# Reading an antibody interface on ClpS

A glutamate near the end of a helix is the hub of this site on ClpS, the ATP-dependent Clp protease adapter protein, here from an unclassified Rhizobium. Both chains of an antibody Fv converge on it, with lysines, an aspartate and a hydrophobic patch nearby. Every structure and binding effect described here is computed, not measured.

Target sequence: MSDNDIALKPKARSKPKLDRPKLYKVILVNDDFTPREFVIMVLKAVFRMSEETGYRVMLTAHKLGTSVVVVCAKDIAETKAKEAVDFGKEAGFPLMFVTEPEE

Starting design: VH: DVQLQESGPGLVKPSQSLSLTCTVTGYSITSEATHNWIRQFPGNKLEWMGYIYSDGDTRYNPSLKSRISITRDTSKNQFFLQLNSVTTEDTATYYCAIRVQERSYWGQGTLVTVSA VL: DIVLTQSPTIMSVSPGEKVTLTCSASSSVYNFFLYWYQQKPGSSPKVWIYSASNLASGVPARFSGSGSGTSYSLTISSMEAEDAASYFCLQVNLIPSTFGGGTKLELK

HC and LC mark the binder's heavy and light chains, each numbered sequentially. Every round tests a mutation against the incumbent, the best design so far.

## The hydrophobic patch and the charged helix face

Round 1. Could LC Tyr30Phe boost affinity for the target?

Prediction: No, it likely reduces binding. In CDR-L1, Tyr30 lies against target Met41, Ala45 and Phe87. Phenylalanine looks suited to such nonpolar neighbors, yet the variant cannot be placed reliably. The missing hydroxyl may matter, though the contacts do not show how.

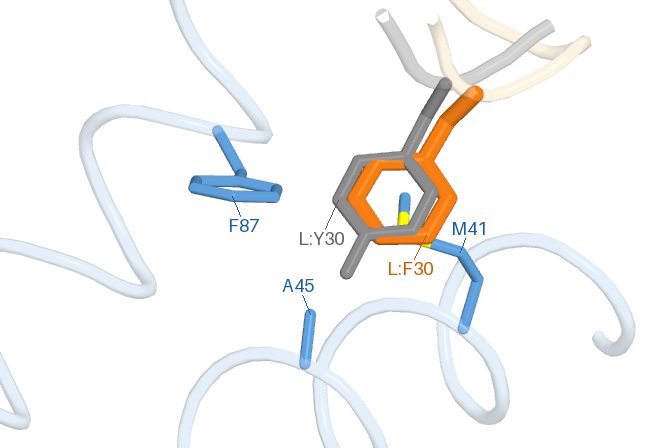
LC Tyr30Phe beside target Met41, Ala45 and Phe87, with the old side chain gray, the new one orange and target residues blue. Only one of the repeated predictions is pictured each time, with dashes for its possible hydrogen bonds; the text counts only contacts that most of the models share.

Round 2. Is the design a worse binder than the incumbent after HC Tyr53Trp?

Prediction: Yes, it binds worse. Tyr53, in CDR-H2, rests against target Lys89, whose long side chain offers a good surface for an aromatic ring. With tryptophan the binding geometry becomes uncertain, perhaps because the larger ring fits poorly.

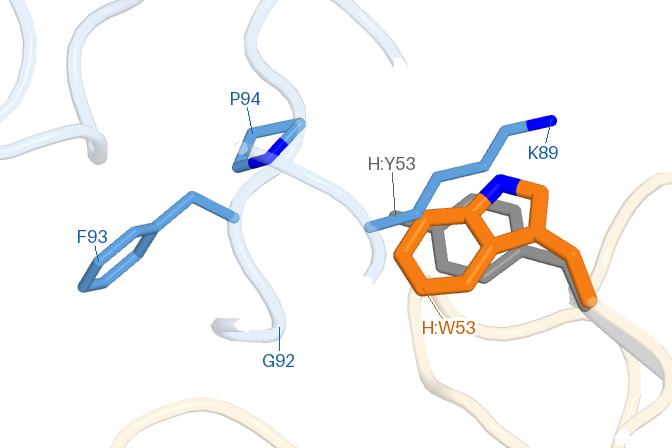
HC Tyr53Trp with target Lys89, Gly92, Phe93 and Pro94.

Round 3. Does HC Arg59Tyr sacrifice binding strength?

Prediction: Yes, a great deal of strength is sacrificed. Arg59, in CDR-H2, forms a salt bridge with target Asp86 while sitting near the like charges of target Lys82 and Lys89. Tyrosine leaves no dependable model of the complex, suggesting that the bridge is worth more than relief from repulsion.

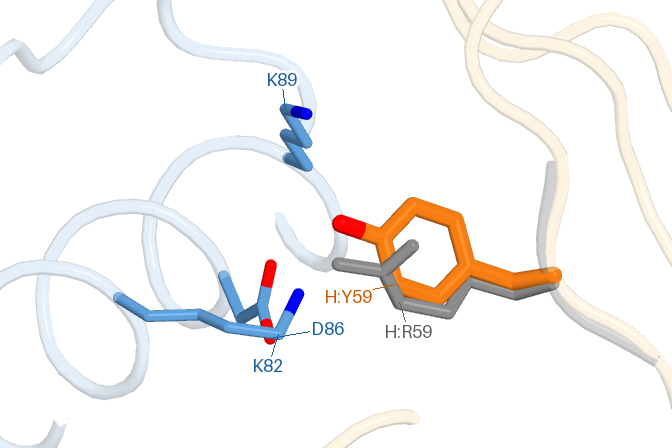
HC Arg59Tyr overlaid on the earlier design's pose, with target Lys82, Asp86 and Lys89.

Round 4. Judge the LC Tyr30Gly variant: does binding drop?

Prediction: Yes, it drops steeply. Glycine removes the side chain that covers target Met41, Ala45 and Phe87, and no clear binding mode emerges. Since phenylalanine costs less, the ring itself probably contributes, although glycine may also loosen the loop.

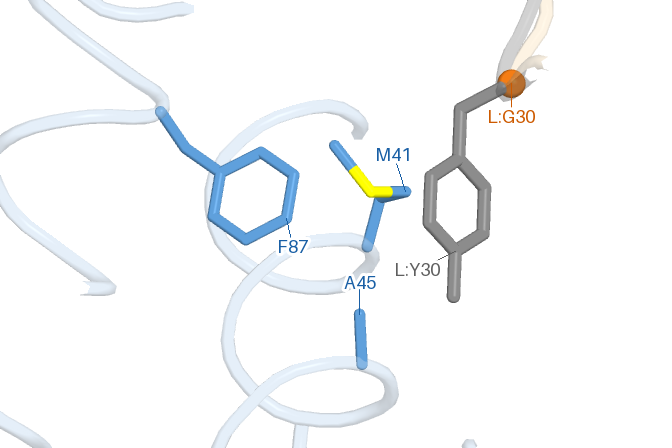
LC Tyr30Gly with target Met41, Ala45 and Phe87.

Round 5. Does HC Arg59Lys enhance binding?

Prediction: Yes, it enhances binding. Lysine keeps the salt bridge to target Asp86 and stays near target Lys82, but the close approach to target Lys89 disappears. Its smaller charged group plausibly preserves the attraction with less repulsion. This variant becomes the incumbent.

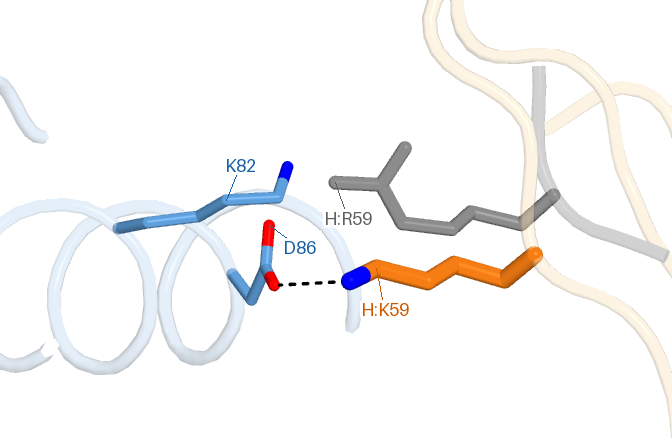
HC Arg59Lys with target Lys82 and Asp86.

Round 6. Could HC Asp55Ser raise affinity?

Prediction: No, it likely reduces binding sharply. Asp55, in CDR-H2, makes a salt bridge with target Lys89. Serine is short and neutral, so it cannot supply that pairing, and the variant has no trustworthy placement on ClpS.

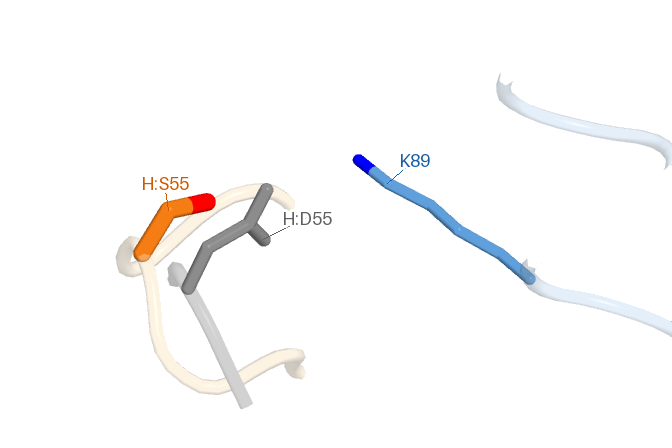
HC Asp55Ser overlaid on the earlier design's pose, with target Lys89.

## Around target Lys89 and Glu90

Round 7. Is the design a worse binder after LC Val92Leu?

Prediction: No, it binds about the same. Valine in CDR-L3 sits against target Glu90, whereas leucine only grazes it, and LC Tyr30 loses touch with target Phe87. These losses appear tolerable, but with no gain the incumbent stays.

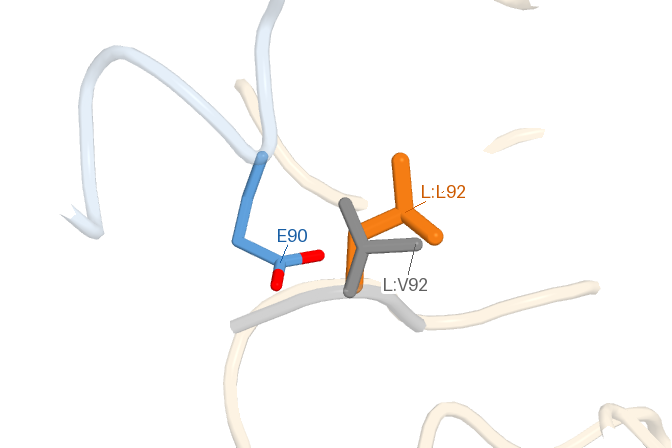
LC Val92Leu with target Glu90.

Round 8. Does HC Tyr53Gly give up binding strength?

Prediction: Yes, strength is lost. The tyrosine ring leans on target Lys89, while glycine makes no lasting contact with ClpS. With tryptophan also falling short, this position seems to favor a ring of about tyrosine's size.

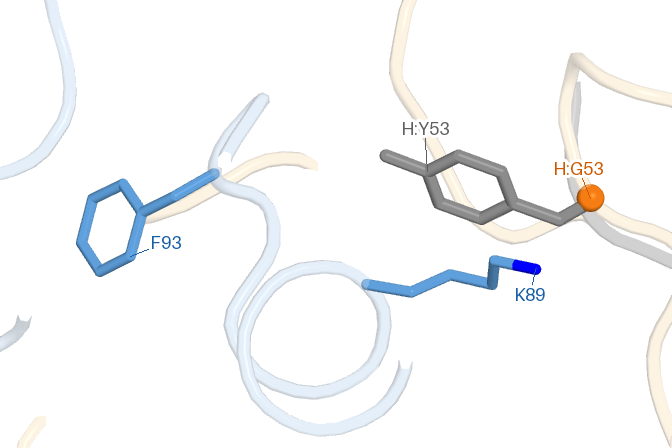
HC Tyr53Gly with target Lys89 and Phe93.

Round 9. Judge the LC Ser97Gly variant: does binding fall?

Prediction: Yes, it falls. Ser97, in CDR-L3, only brushes target Glu90, and glycine has no persistent contact. So small a change hardly explains the result; added loop flexibility is one possibility.

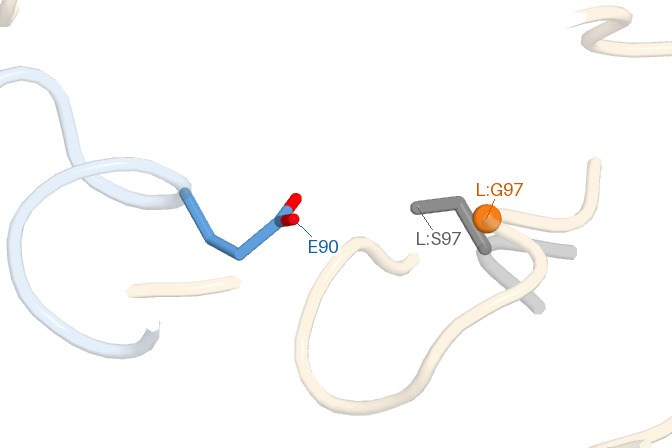
LC Ser97Gly with target Glu90.

Round 10. Does HC Tyr51Arg strengthen binding?

Prediction: No, it reduces binding. Tyr51, in CDR-H2, both presses against target Glu90 and hydrogen-bonds to it. Arginine substitutes a salt bridge, and HC Tyr53 gains a hydrogen bond and packing with the same glutamate. However, HC Lys59 loses its bridge to target Asp86. That loss, together with the missing ring, may outweigh the gains.

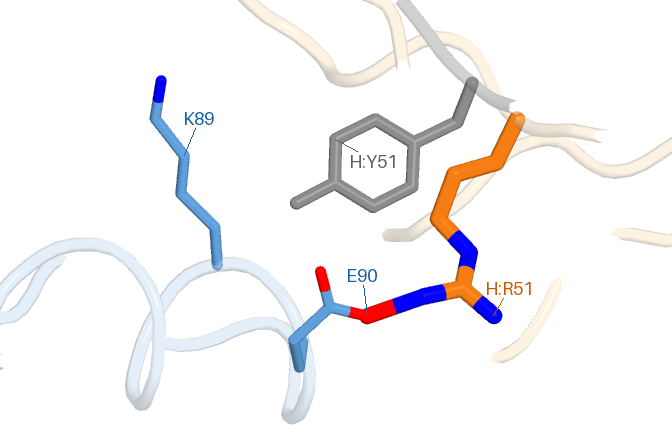
HC Tyr51Arg with target Lys89 and Glu90.

Round 11. Could HC Tyr51Trp boost affinity?

Prediction: Yes, it likely boosts binding. Tryptophan retains tyrosine's hydrogen bond and packing with target Glu90 and extends across target Lys89. Elsewhere, HC Gln101 picks up a backbone-to-backbone hydrogen bond with target Ala91, while LC Tyr30 parts from target Phe87. A broader ring that can still donate a hydrogen bond seems to suit this spot. The mutation joins HC Lys59 in the incumbent.

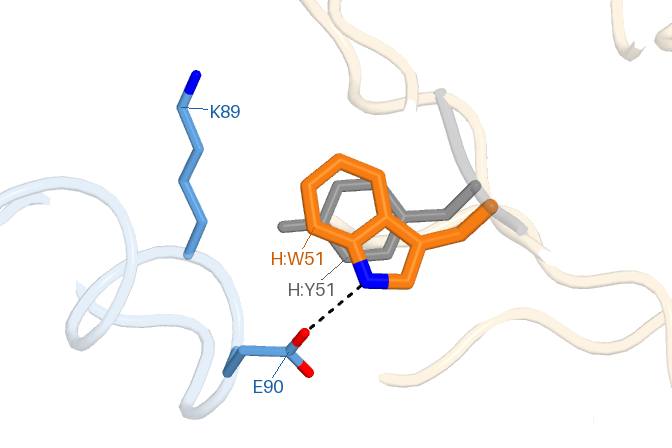
HC Tyr51Trp with target Lys89 and Glu90.

Round 12. Is the design a worse binder after HC Ser54Tyr?

Prediction: Yes, it binds far worse. Neither serine nor tyrosine at this CDR-H2 position stays in touch with ClpS, so contacts do not explain the result. The bulky ring might disturb the loop between HC Tyr53 and Asp55.

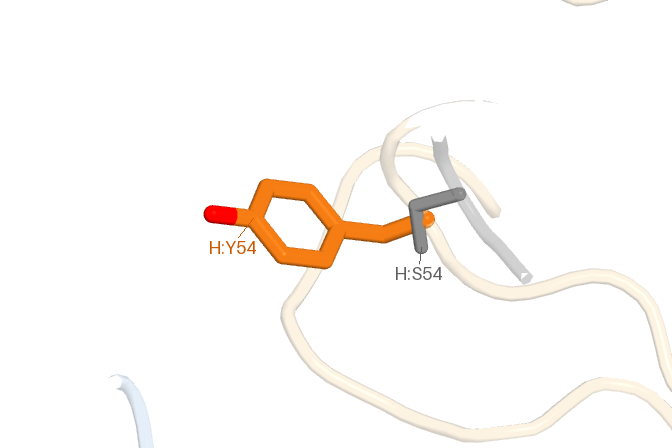
HC Ser54Tyr, with no target residue near enough to be drawn.

Round 13. Does HC Thr34Gln sacrifice binding strength?

Prediction: Yes, strength is sacrificed. Thr34, in CDR-H1, just skims target Lys89. The longer glutamine lies against that lysine and hydrogen-bonds to the backbone of target Lys89 and Glu90. Meanwhile, HC Arg99 loses a salt bridge to target Glu90, and HC Gln101 loses its backbone bond to target Ala91. The new contacts apparently come at the expense of more valuable ones in CDR-H3.

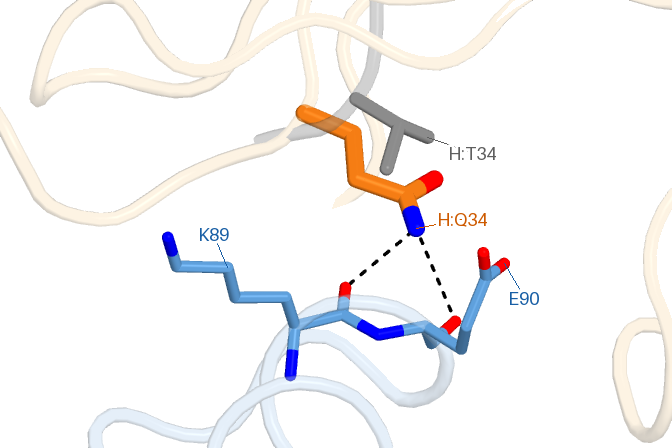
HC Thr34Gln with target Lys89 and Glu90.

## The helix face and the adjoining loop

Round 14. Judge the HC Tyr53Glu variant: does binding drop?

Prediction: Yes, it drops sharply. A glutamate might in principle pair with target Lys89, where the tyrosine rests, but the complex is left without a well-defined arrangement. Beyond removing the ring, it may crowd negative charge near HC Asp55 and Asp57 and target Asp86.

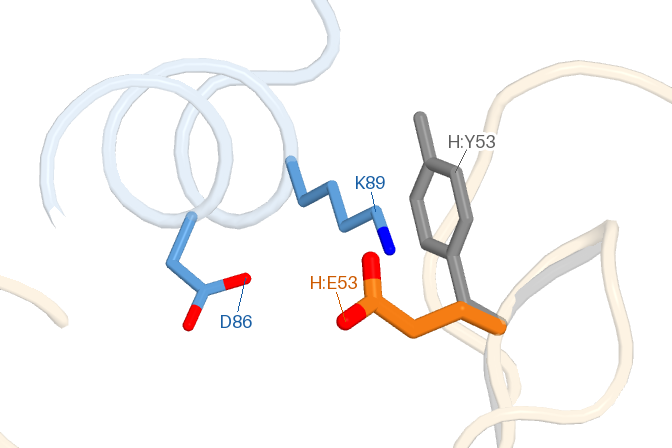
HC Tyr53Glu overlaid on the earlier design's pose, with target Asp86 and Lys89.

Round 15. Does HC Asp55Ser enhance binding now that HC Trp51 is present?

Prediction: No, it again reduces binding greatly. The charge that pairs with target Lys89 is removed, and the variant's position is once more unresolved. Tryptophan's contact with that lysine seems no substitute for the salt bridge.

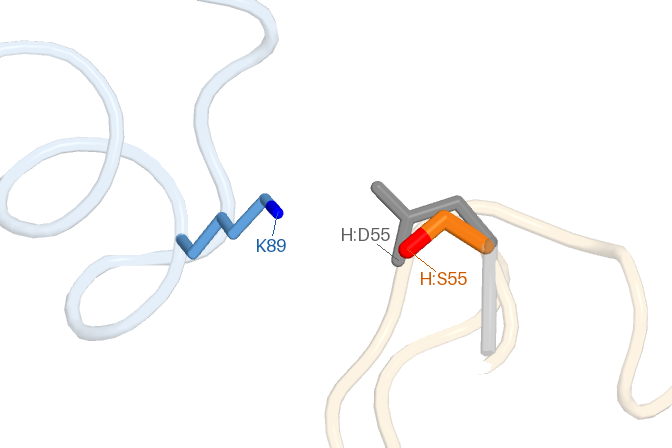
HC Asp55Ser overlaid on the earlier design's pose, with target Lys89.

Round 16. Could HC Glu32Ile increase affinity?

Prediction: Yes, it likely increases binding. Glu32, in CDR-H1, touches target Pro94 in the starting design but has no stable contact in the incumbent. Isoleucine settles against target Gly92 and Pro94, in the loop after the helix. This uncharged surface probably suits a hydrophobic side chain better than a carboxylate. The mutation is carried forward with HC Trp51 and Lys59.

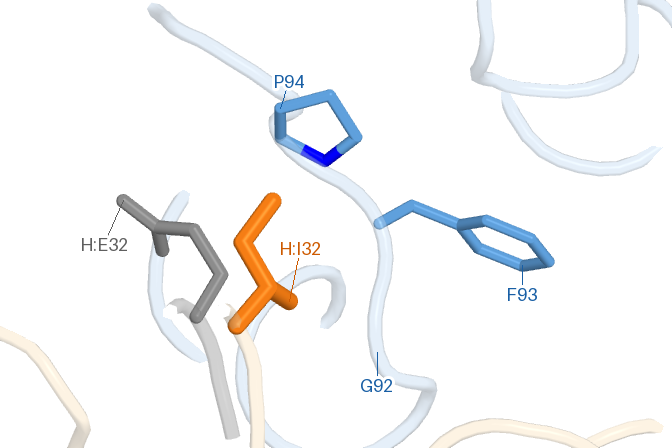
HC Glu32Ile with target Gly92, Phe93 and Pro94.

Round 17. Is the design a worse binder after LC Val92Ile?

Prediction: Yes, it binds worse. Isoleucine meets target Glu90 as valine does, but HC Arg99 loses its hydrogen bond to that residue's backbone. HC Gln101 also loses its packing and hydrogen bond with target Gly92. Because the earlier leucine is tolerated, size alone is an unlikely cause; isoleucine's shape may shift CDR-H3.

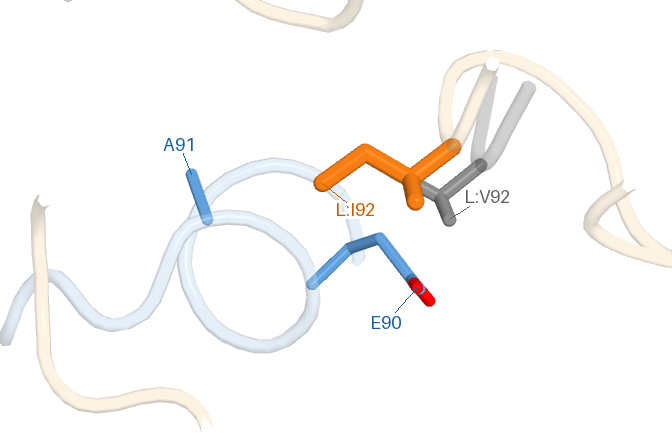
LC Val92Ile with target Glu90 and Ala91.

Round 18. Does HC Lys59Gln cost binding strength?

Prediction: Yes, the cost is large. Neutral glutamine escapes the repulsion from target Lys82 but gives up the salt bridge to target Asp86, making only glancing contact with either. Like the tyrosine variant, it points to a need for positive charge here.

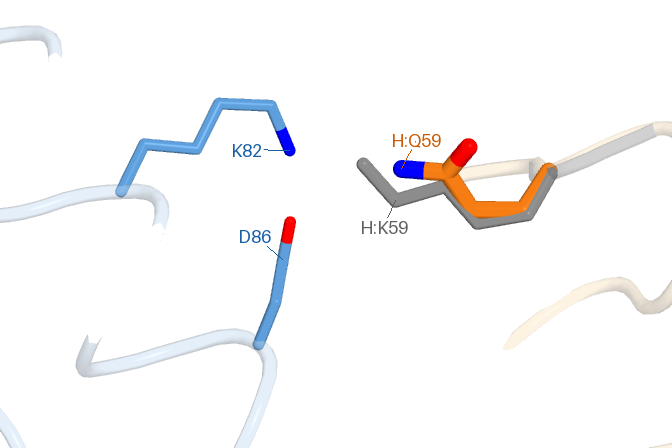
HC Lys59Gln with target Lys82 and Asp86.

## The whole interface

The best design carries HC Glu32Ile, Tyr51Trp and Arg59Lys, with the LC unchanged. It is predicted to bind far better than the start, and its interface is modelled with confidence.

Final design: VH: DVQLQESGPGLVKPSQSLSLTCTVTGYSITSIATHNWIRQFPGNKLEWMGWIYSDGDTKYNPSLKSRISITRDTSKNQFFLQLNSVTTEDTATYYCAIRVQERSYWGQGTLVTVSA VL: DIVLTQSPTIMSVSPGEKVTLTCSASSSVYNFFLYWYQQKPGSSPKVWIYSASNLASGVPARFSGSGSGTSYSLTISSMEAEDAASYFCLQVNLIPSTFGGGTKLELK

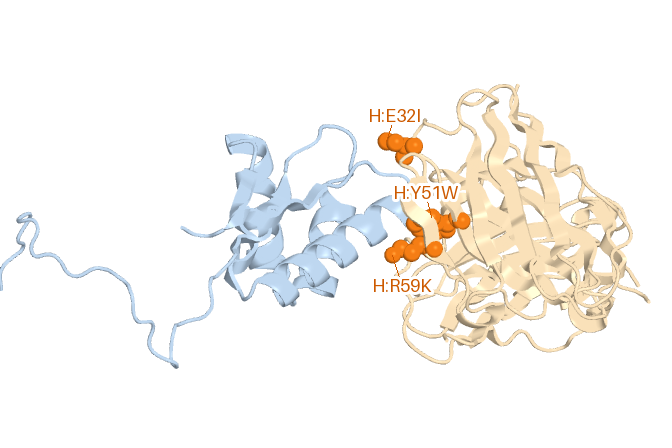
The final complex, with the target pale blue, the binder pale orange and the side chains that differ from the start as orange spheres.

## What ClpS wants from a binder

Around target Lys89 and Glu90, the predictions favor aromatic cover with well-placed charges. HC 51 does best with a broad, hydrogen-bonding tryptophan, HC 53 with tyrosine, and HC 55 with an aspartate paired to the lysine. Target Asp86 calls for a positive partner at HC 59, preferably lysine, probably because the target's own lysines are so close.

On nonpolar surfaces, the predictions favor isoleucine at HC 32 against target Gly92 and Pro94, and tyrosine at LC 30 against target Met41 and Ala45. LC Phe32 and Phe33 cover target Phe38 and Met41, HC Asp57 pairs with target Lys82 and Lys89, and HC Arg99 and Gln101 hold the stretch from target Glu90 to Phe93. These last binder positions are never mutated, so their value is inferred from contacts.

The predictions argue against neutralizing HC 55 or 59, adding bulk at HC 54, or putting glycine at LC 30, LC 97 or HC 53. They also disfavor mutations that disturb existing bonds elsewhere, as arginine at HC 51, glutamine at HC 34 and isoleucine at LC 92 do.